# Sequence changes in a nanobody against an HTH CENPB-type domain

The target was an HTH CENPB-type domain-containing protein from Bacteroidota.

Target sequence: MAIPTNITREHVLRAIQRVDREGIPPRRNSRKWFLEYDKELYPVKLLISWANEFANGEELDSDPNVFILDMARKYLESLDFTIVNIALTKH

Starting nanobody, numbered sequentially rather than by an antibody scheme: QLQLVESGGGLVQAGGSLRLSCTASGSNYIMGWFRQGPGKEREFVAVIGARGIPTYYVDSVKGRFTISRDNAKNTLYLQMNSLKSEDTAVYYCAAIIPLNGPAYYYWGKGTRVTVSS

Modelled complex:
């Protein structure tokens, strides 16, 4: 259970561009945790899955036995992305 | 300071429709709708990015509610169809300032929606 460590910021940016062009596939959306980029929100697991296609030639399987949300969030934070929780919080 | 003004709330029978609007004093924000039902905490309903992609919804409203925006008019919309009594709430427009972890929000004053059975 691991995210390949050769996924770079550029691979993630290319995954972001793919979401911008194609939208989010059915059942690939998030509920609470998103990557914010240029005032848009992106599902963190989808971005890792698609970034792996650019890095390694195939989507990373989103099955929890392969990787979980917390792993995807921490990996993207390590690449200096802003990861936001949009669940209601008090001022 | 960003200002948000909601409108379009009212009384509607179950199965009916309403469209909420939120006029903002500026643009280029991630925006969303939240609601607070009687005796409940404010809860997330839907969110939309600054350019209208992508959109996300709480499970209880998927297929019934549609969030959209018109950036030329600085206006956010929530189209609510197939309304149920559990949708009764004060609906709040929000502008979302993303930070690592919990987001920071600017809130409107709210607009009341009452769904009668």
């Amino acid at each position: 259970m691991a995210i390949p460590t050769n996924i770079t910021r550029e691979h993630v940016l290319r995954a972001i561009q793919r979401v911008d062009r194609e939208g989010i596939p059915p059942r690939r959306n998030s509920r609470k945790w998103f990557l914010e980029y240029d005032k848009e929100l992106y599902p963190v697991k989808l971005l890792i899955s698609w970034a792996n296609e650019f890095a390694n030639g195939e989507e990373l399987d989103s099955d929890p036995n392969v990787f979980i949300l917390d792993m995807a969030r921490k990996y993207l934070e390590s690449l200096d992305f802003t990861i936001v929780n949009i669940a209601l919080t008090k001022h | 300071q960003l200002q948000l003004v909601e409108s379009g709330g009212g009384l509607v029978q179950a199965g009916g429709s309403l469209r909420l609007s939120c006029t903002a004093s500026g643009s280029n924000y991630i925006m969303g709708w939240f609601r607070q039902g009687p005796g409940k905490e404010r809860e997330f309903v839907a969110v939309i990015g600054a350019r209208g992609i992508p959109t996300y919804y709480v499970d209880s409203v998927k297929g019934r509610f549609t969030i959209s925006r018109d950036n030329a008019k600085n206006t956010l919309y929530l189209q609510m169809n197939s309304l149920k009594s559990e949708d009764t709430a004060v609906y709040y427009c929000a502008a979302i300032i993303p930070l690592n972890g919990p987001a920071y929000y600017y809130w409107g004053k709210g607009t009341r929606v009452t769904v009668s059975s």

All structures and effects on binding described here were computed, and none was measured by experiment.

1. Changing N to D at binder position 28 made no difference to predicted binding. N28 had only grazed target K39, whereas D28 lay against it, with a salt bridge and a hydrogen bond from its own backbone. Ion pairs near solvent often barely repay the cost of shedding water, which may have applied here. The starting sequence remained the template, the best design so far and the basis for the next change.

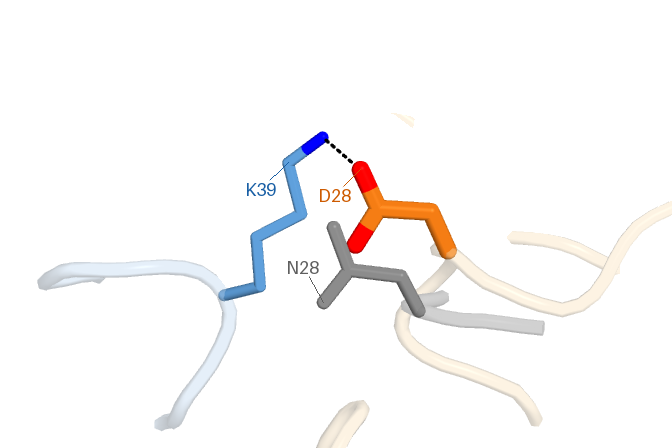
N to D at binder position 28 beside target K39, with the old side chain gray, the new one orange and target residues blue. Dashes in these pictures mark polar contacts in a single prediction; the text goes by what most predictions agree on, which may be fewer bonds.

2. The change of N to S at position 100 was flagged as probably indistinguishable from the template in modelled binding. Both side chains hydrogen-bonded to the backbone of target I83, so the shorter serine apparently did the same job. The template kept N100.

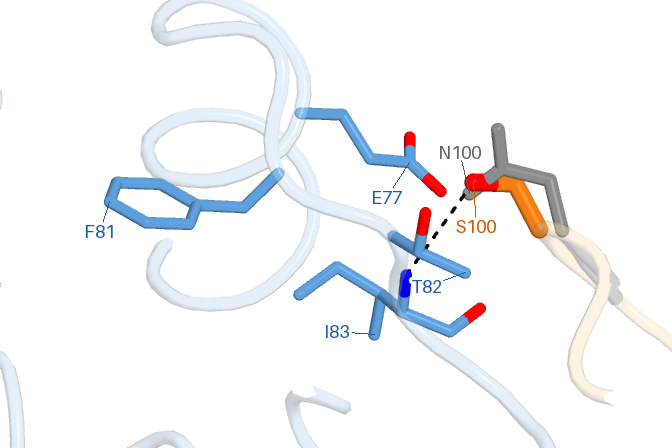
N to S at binder position 100, with target E77, F81, T82 and I83.

3. The bottom line on G to W at position 49 was far poorer predicted binding. G49 had made only glancing contact with target K39 and E40, and with tryptophan the binder could not be placed reliably. There may have been no room for an indole, though no trustworthy contacts were available to confirm that. G49 stayed.

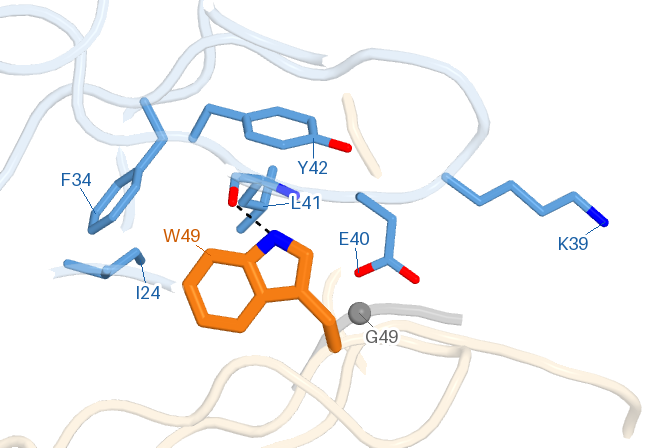
G to W at binder position 49, with target I24, F34 and K39 through Y42.

4. Per the model, G to Y at position 101 probably left recognition of the target intact. G101 had paired backbone to backbone with target I83 and N85. The tyrosine kept the I83 bond, lay against target W33, R73 and L88, and hydrogen-bonded to R73, but binder residues 101 and 103 both lost their backbone bonds to N85. New packing seemingly offset lost pairing, and the change was not adopted.

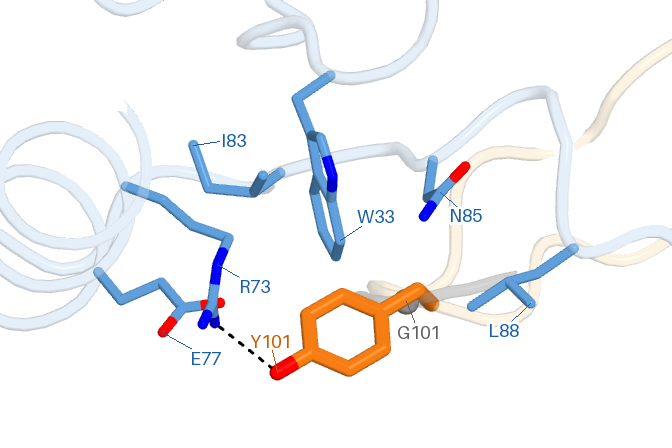
G to Y at binder position 101, with target W33, R73, I83, N85 and L88.

5. For V to W at position 47, the predicted call was reduced binding. The valine had touched target L41 and I86; the tryptophan kept L41 but traded I86 for target F34, while binder I30 picked up target E40. The large ring perhaps fitted this hydrophobic patch less well than a compact side chain. V47 was retained.

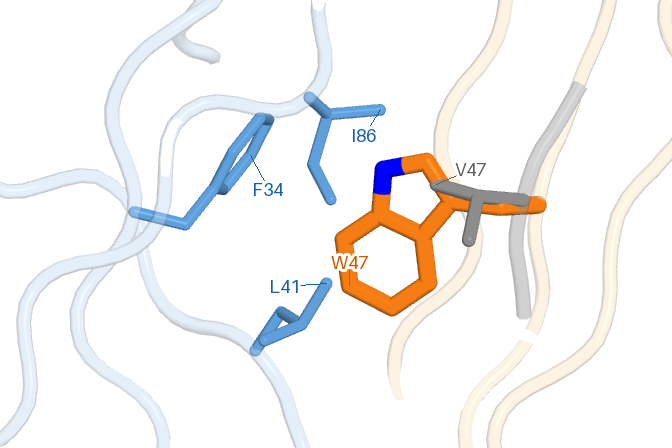
V to W at binder position 47, with target F34, L41 and I86.

6. With P to N at position 54, affinity was estimated to be higher than the template's. Proline had simply rested against target I24 and E40. N54 bonded through its backbone to E40 and through its side chain to the backbone of target L41. The backbones of binder G52 and I53 also engaged E40, and I53 reached target D20, although binder R51 lost its salt bridge to E40 and its bond to the target D38 backbone. Proline has no backbone NH and restricts a loop, so replacing it plausibly let this one gather donors around the E40 carboxylate. This design became the template.

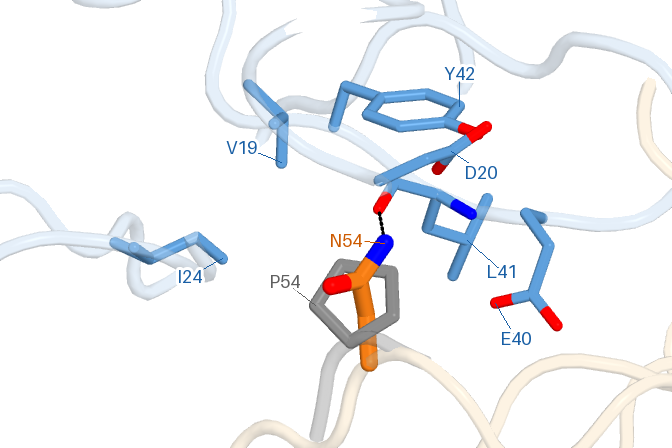
P to N at binder position 54, with target D20, I24, E40 and L41.

7. Changing I to V at position 53 left predicted binding about the same. Valine kept the backbone bond and packing with target E40 but no longer reached target D20, and binder R51 regained its bond to the target D38 backbone. The extra carbon of isoleucine thus seemed dispensable, but the template was left as it was.

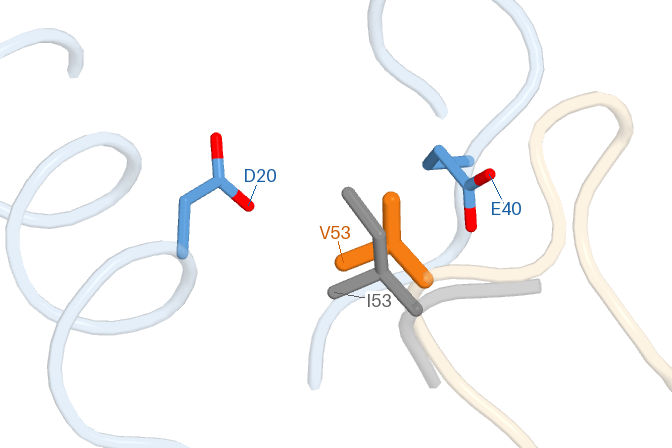
I to V at binder position 53, with target D20 and E40.

8. The model flagged P to S at position 102 as probably no tighter or looser than the template. Proline had brushed target N85, and serine only skimmed target I83, V84 and N85. Binder G101 and A103 lost their backbone bonds to N85 without evident cost, suggesting that this part of the pairing had some slack. P102 stayed.

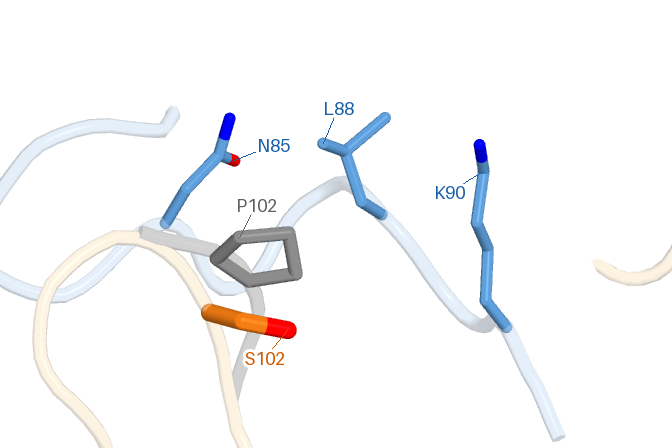
P to S at binder position 102, with target N85, L88 and K90.

9. For Y to I at position 56, the computed bottom line was improved binding. The tyrosine had spread across target I24, N29, F34, L41 and P43 and bonded to the L41 backbone. Isoleucine instead met target R31, F34 and I86. Binder N54 now reached I24 and hydrogen-bonded to N29, and the binder A50 backbone bonded to target E40, while binder V47 and I53 lost touch with target L41 and D20, respectively. Removing the ring probably let the neighbouring loop settle more closely, outweighing the tyrosine's own contacts. This became the new template.

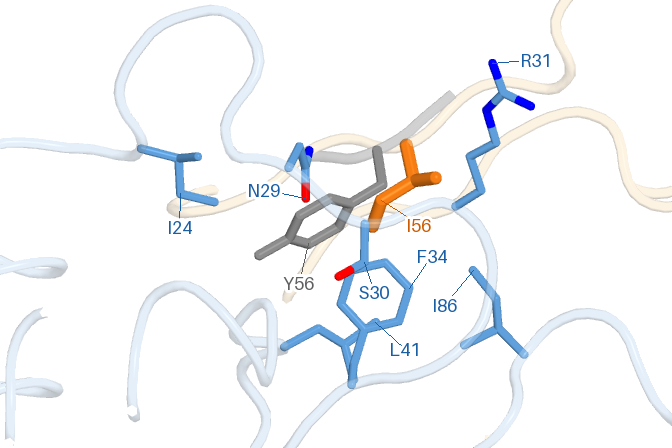
Y to I at binder position 56, with target I24, N29, R31, F34, L41 and I86.

10. According to the model, A to G at position 103 probably impaired recognition of the target. A103 had made backbone-to-backbone bonds with target N85, L88 and K90, whereas glycine was left with only a faint contact to K90. Binder V47 regained target L41. Glycine offers the same backbone groups, so its greater flexibility was the likely reason that the pairing came apart. A103 was kept.

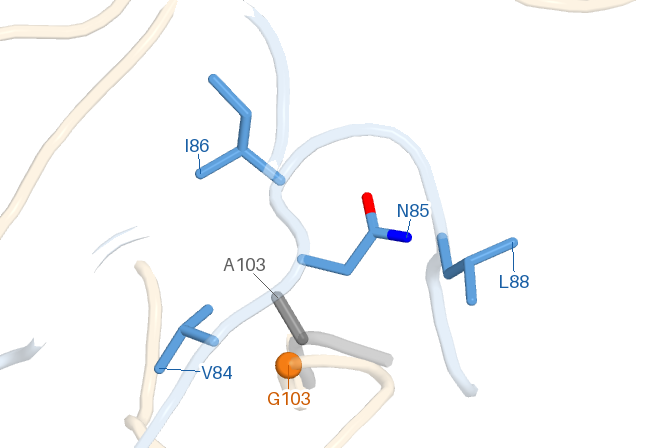
A to G at binder position 103, with target V84, N85, I86 and L88.

11. On I to H at position 53, the prediction was weaker binding. Histidine preserved the packing and backbone bond with target E40, so the local contacts did not explain the loss. Elsewhere, binder R51 left its salt bridge with target D20 for target D38, binder N28 met target K39, and binder I56 lost target I86. The template kept I53.

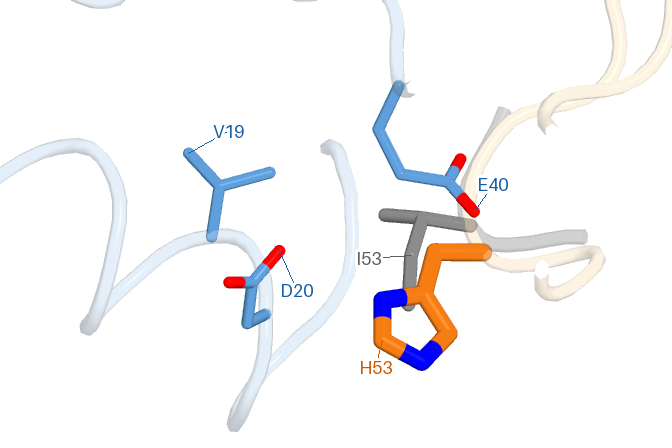
I to H at binder position 53, with target V19, D20 and E40.

12. The design combining G to P at position 49 with I to L at position 56 had a lower estimated affinity than the template. P49 pressed against target E40 and L41, where glycine had made little contact. L56 kept target F34 but lost target R31 and I86. Binder R51 gained salt bridges to target D38 and E40, yet binder V47 lost I86, and the backbone bonds from binder A50 to E40 and from binder T55 to target N29 disappeared. Either a constrained backbone or leucine's different branching could have been responsible, and neither change was kept.

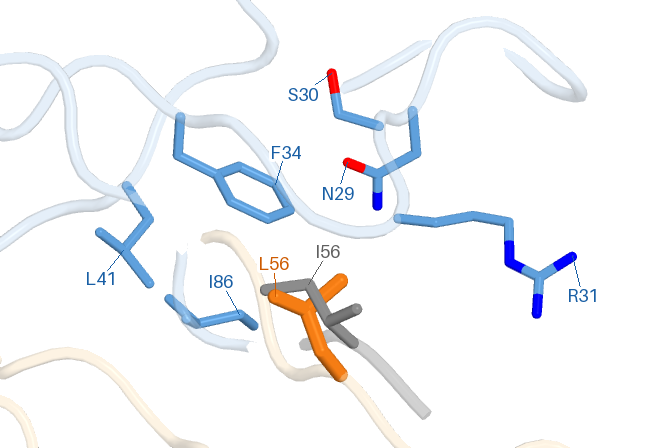
I to L at binder position 56, with target N29, R31, F34, L41 and I86.

13. Together, I to V at position 53 and I to L at position 96 made predicted binding stronger. V53 held target E40 as isoleucine had. I96 had scarcely reached target I86, whereas L96 sat against target V84. Binder V47 shifted from I86 to target L41, and binder R51 from target D20 to D38. Since V53 alone had been neutral, the leucine's hydrophobic contact was a tempting explanation, but that test used an earlier template, so the credit stayed with the pair. Both changes entered the template.

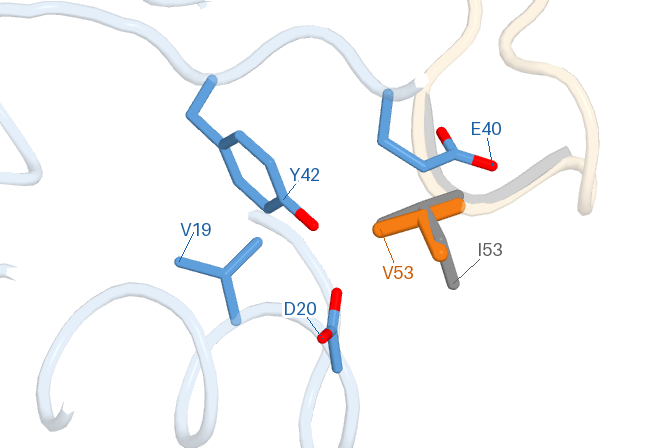
I to V at binder position 53, with target V19, D20, E40 and Y42.

14. The change of A to S at position 103 came out as probably indistinguishable from the template in predicted binding. Serine kept the backbone pairing with target L88 and K90 and used its hydroxyl to bond to the target N85 backbone. Alanine's packing against target I86 was lost, as was that of binder L96 against target V84, a caution against overrating that contact. Unlike glycine, a small side chain seemed enough to hold the loop in shape. A103 remained.

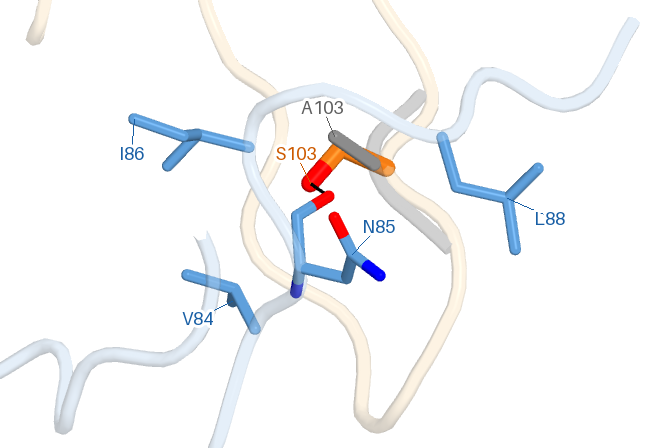
A to S at binder position 103, with target V84, N85, I86 and L88.

15. The upshot of I to L at position 30 with L to I at position 96 was poorer predicted binding. L30 touched target K39, E40 and L41, as I30 had, but I96 lost target V84 and found no stable partner. Binder F34, F44 and V47 also parted from target T89, A87 and L41, respectively, while binder R51 gained a salt bridge to target D20 and binder N54 a backbone bond to E40. This fitted a preference for leucine at 96, although a cost at 30 could not be excluded. Both changes were dropped.

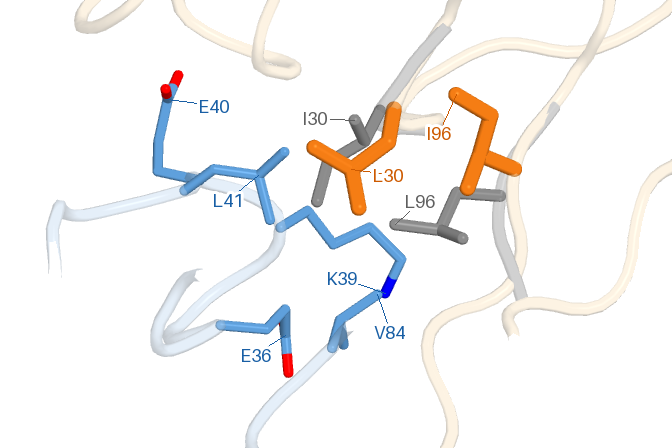
I to L at binder position 30 and L to I at 96, with target E36, K39, E40, L41 and V84.

16. Per the model, N to E at position 28 probably left recognition unchanged. Where asparagine had grazed target K39, glutamate bonded to it through its own backbone, without a salt bridge. As with aspartate, an acid near this lysine brought no evident benefit, and N28 stayed.

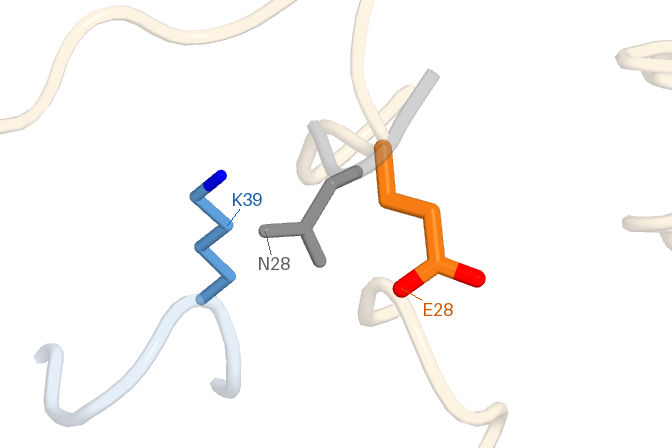
N to E at binder position 28, with target K39.

The best design overall was design 13, which had a confidently modelled interface and was predicted to bind far better than the start. It carried I to V at position 53, P to N at 54, Y to I at 56 and I to L at 96.

Final sequence: QLQLVESGGGLVQAGGSLRLSCTASGSNYIMGWFRQGPGKEREFVAVIGARGVNTIYVDSVKGRFTISRDNAKNTLYLQMNSLKSEDTAVYYCAALIPLNGPAYYYWGKGTRVTVSS

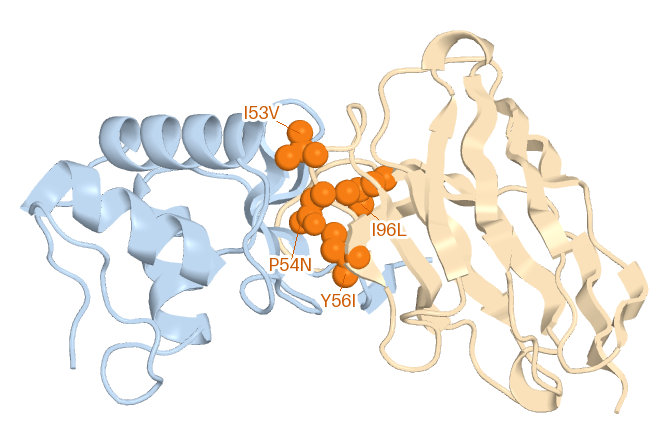
The final complex, with the target pale blue, the binder pale orange and the side chains that differ from the start as orange spheres.

The predictions favored a binder that gripped two stretches of this target, largely through backbone hydrogen bonds. At the first, binder residues 50 to 53 offered their backbones to target E40, R51 paired with target D38, and N54 linked target N29 and L41. Asparagine was preferred to proline at 54, and valine or isoleucine to histidine at 53. Alongside, compact hydrophobic residues, binder I30, V47 and I56, covered the patch formed by target F34, L41 and I86.

At the second stretch, binder residues 100 to 105 ran along target I83 to K90. Here the predictions favored alanine or serine at 103 and probably leucine at 96, while 100, 101 and 102 tolerated the replacements tried. They argued against tryptophan at 47 and especially at 49, glycine at 103, and proline at 49 combined with leucine at 56, and they gave no reward for an acidic residue at 28.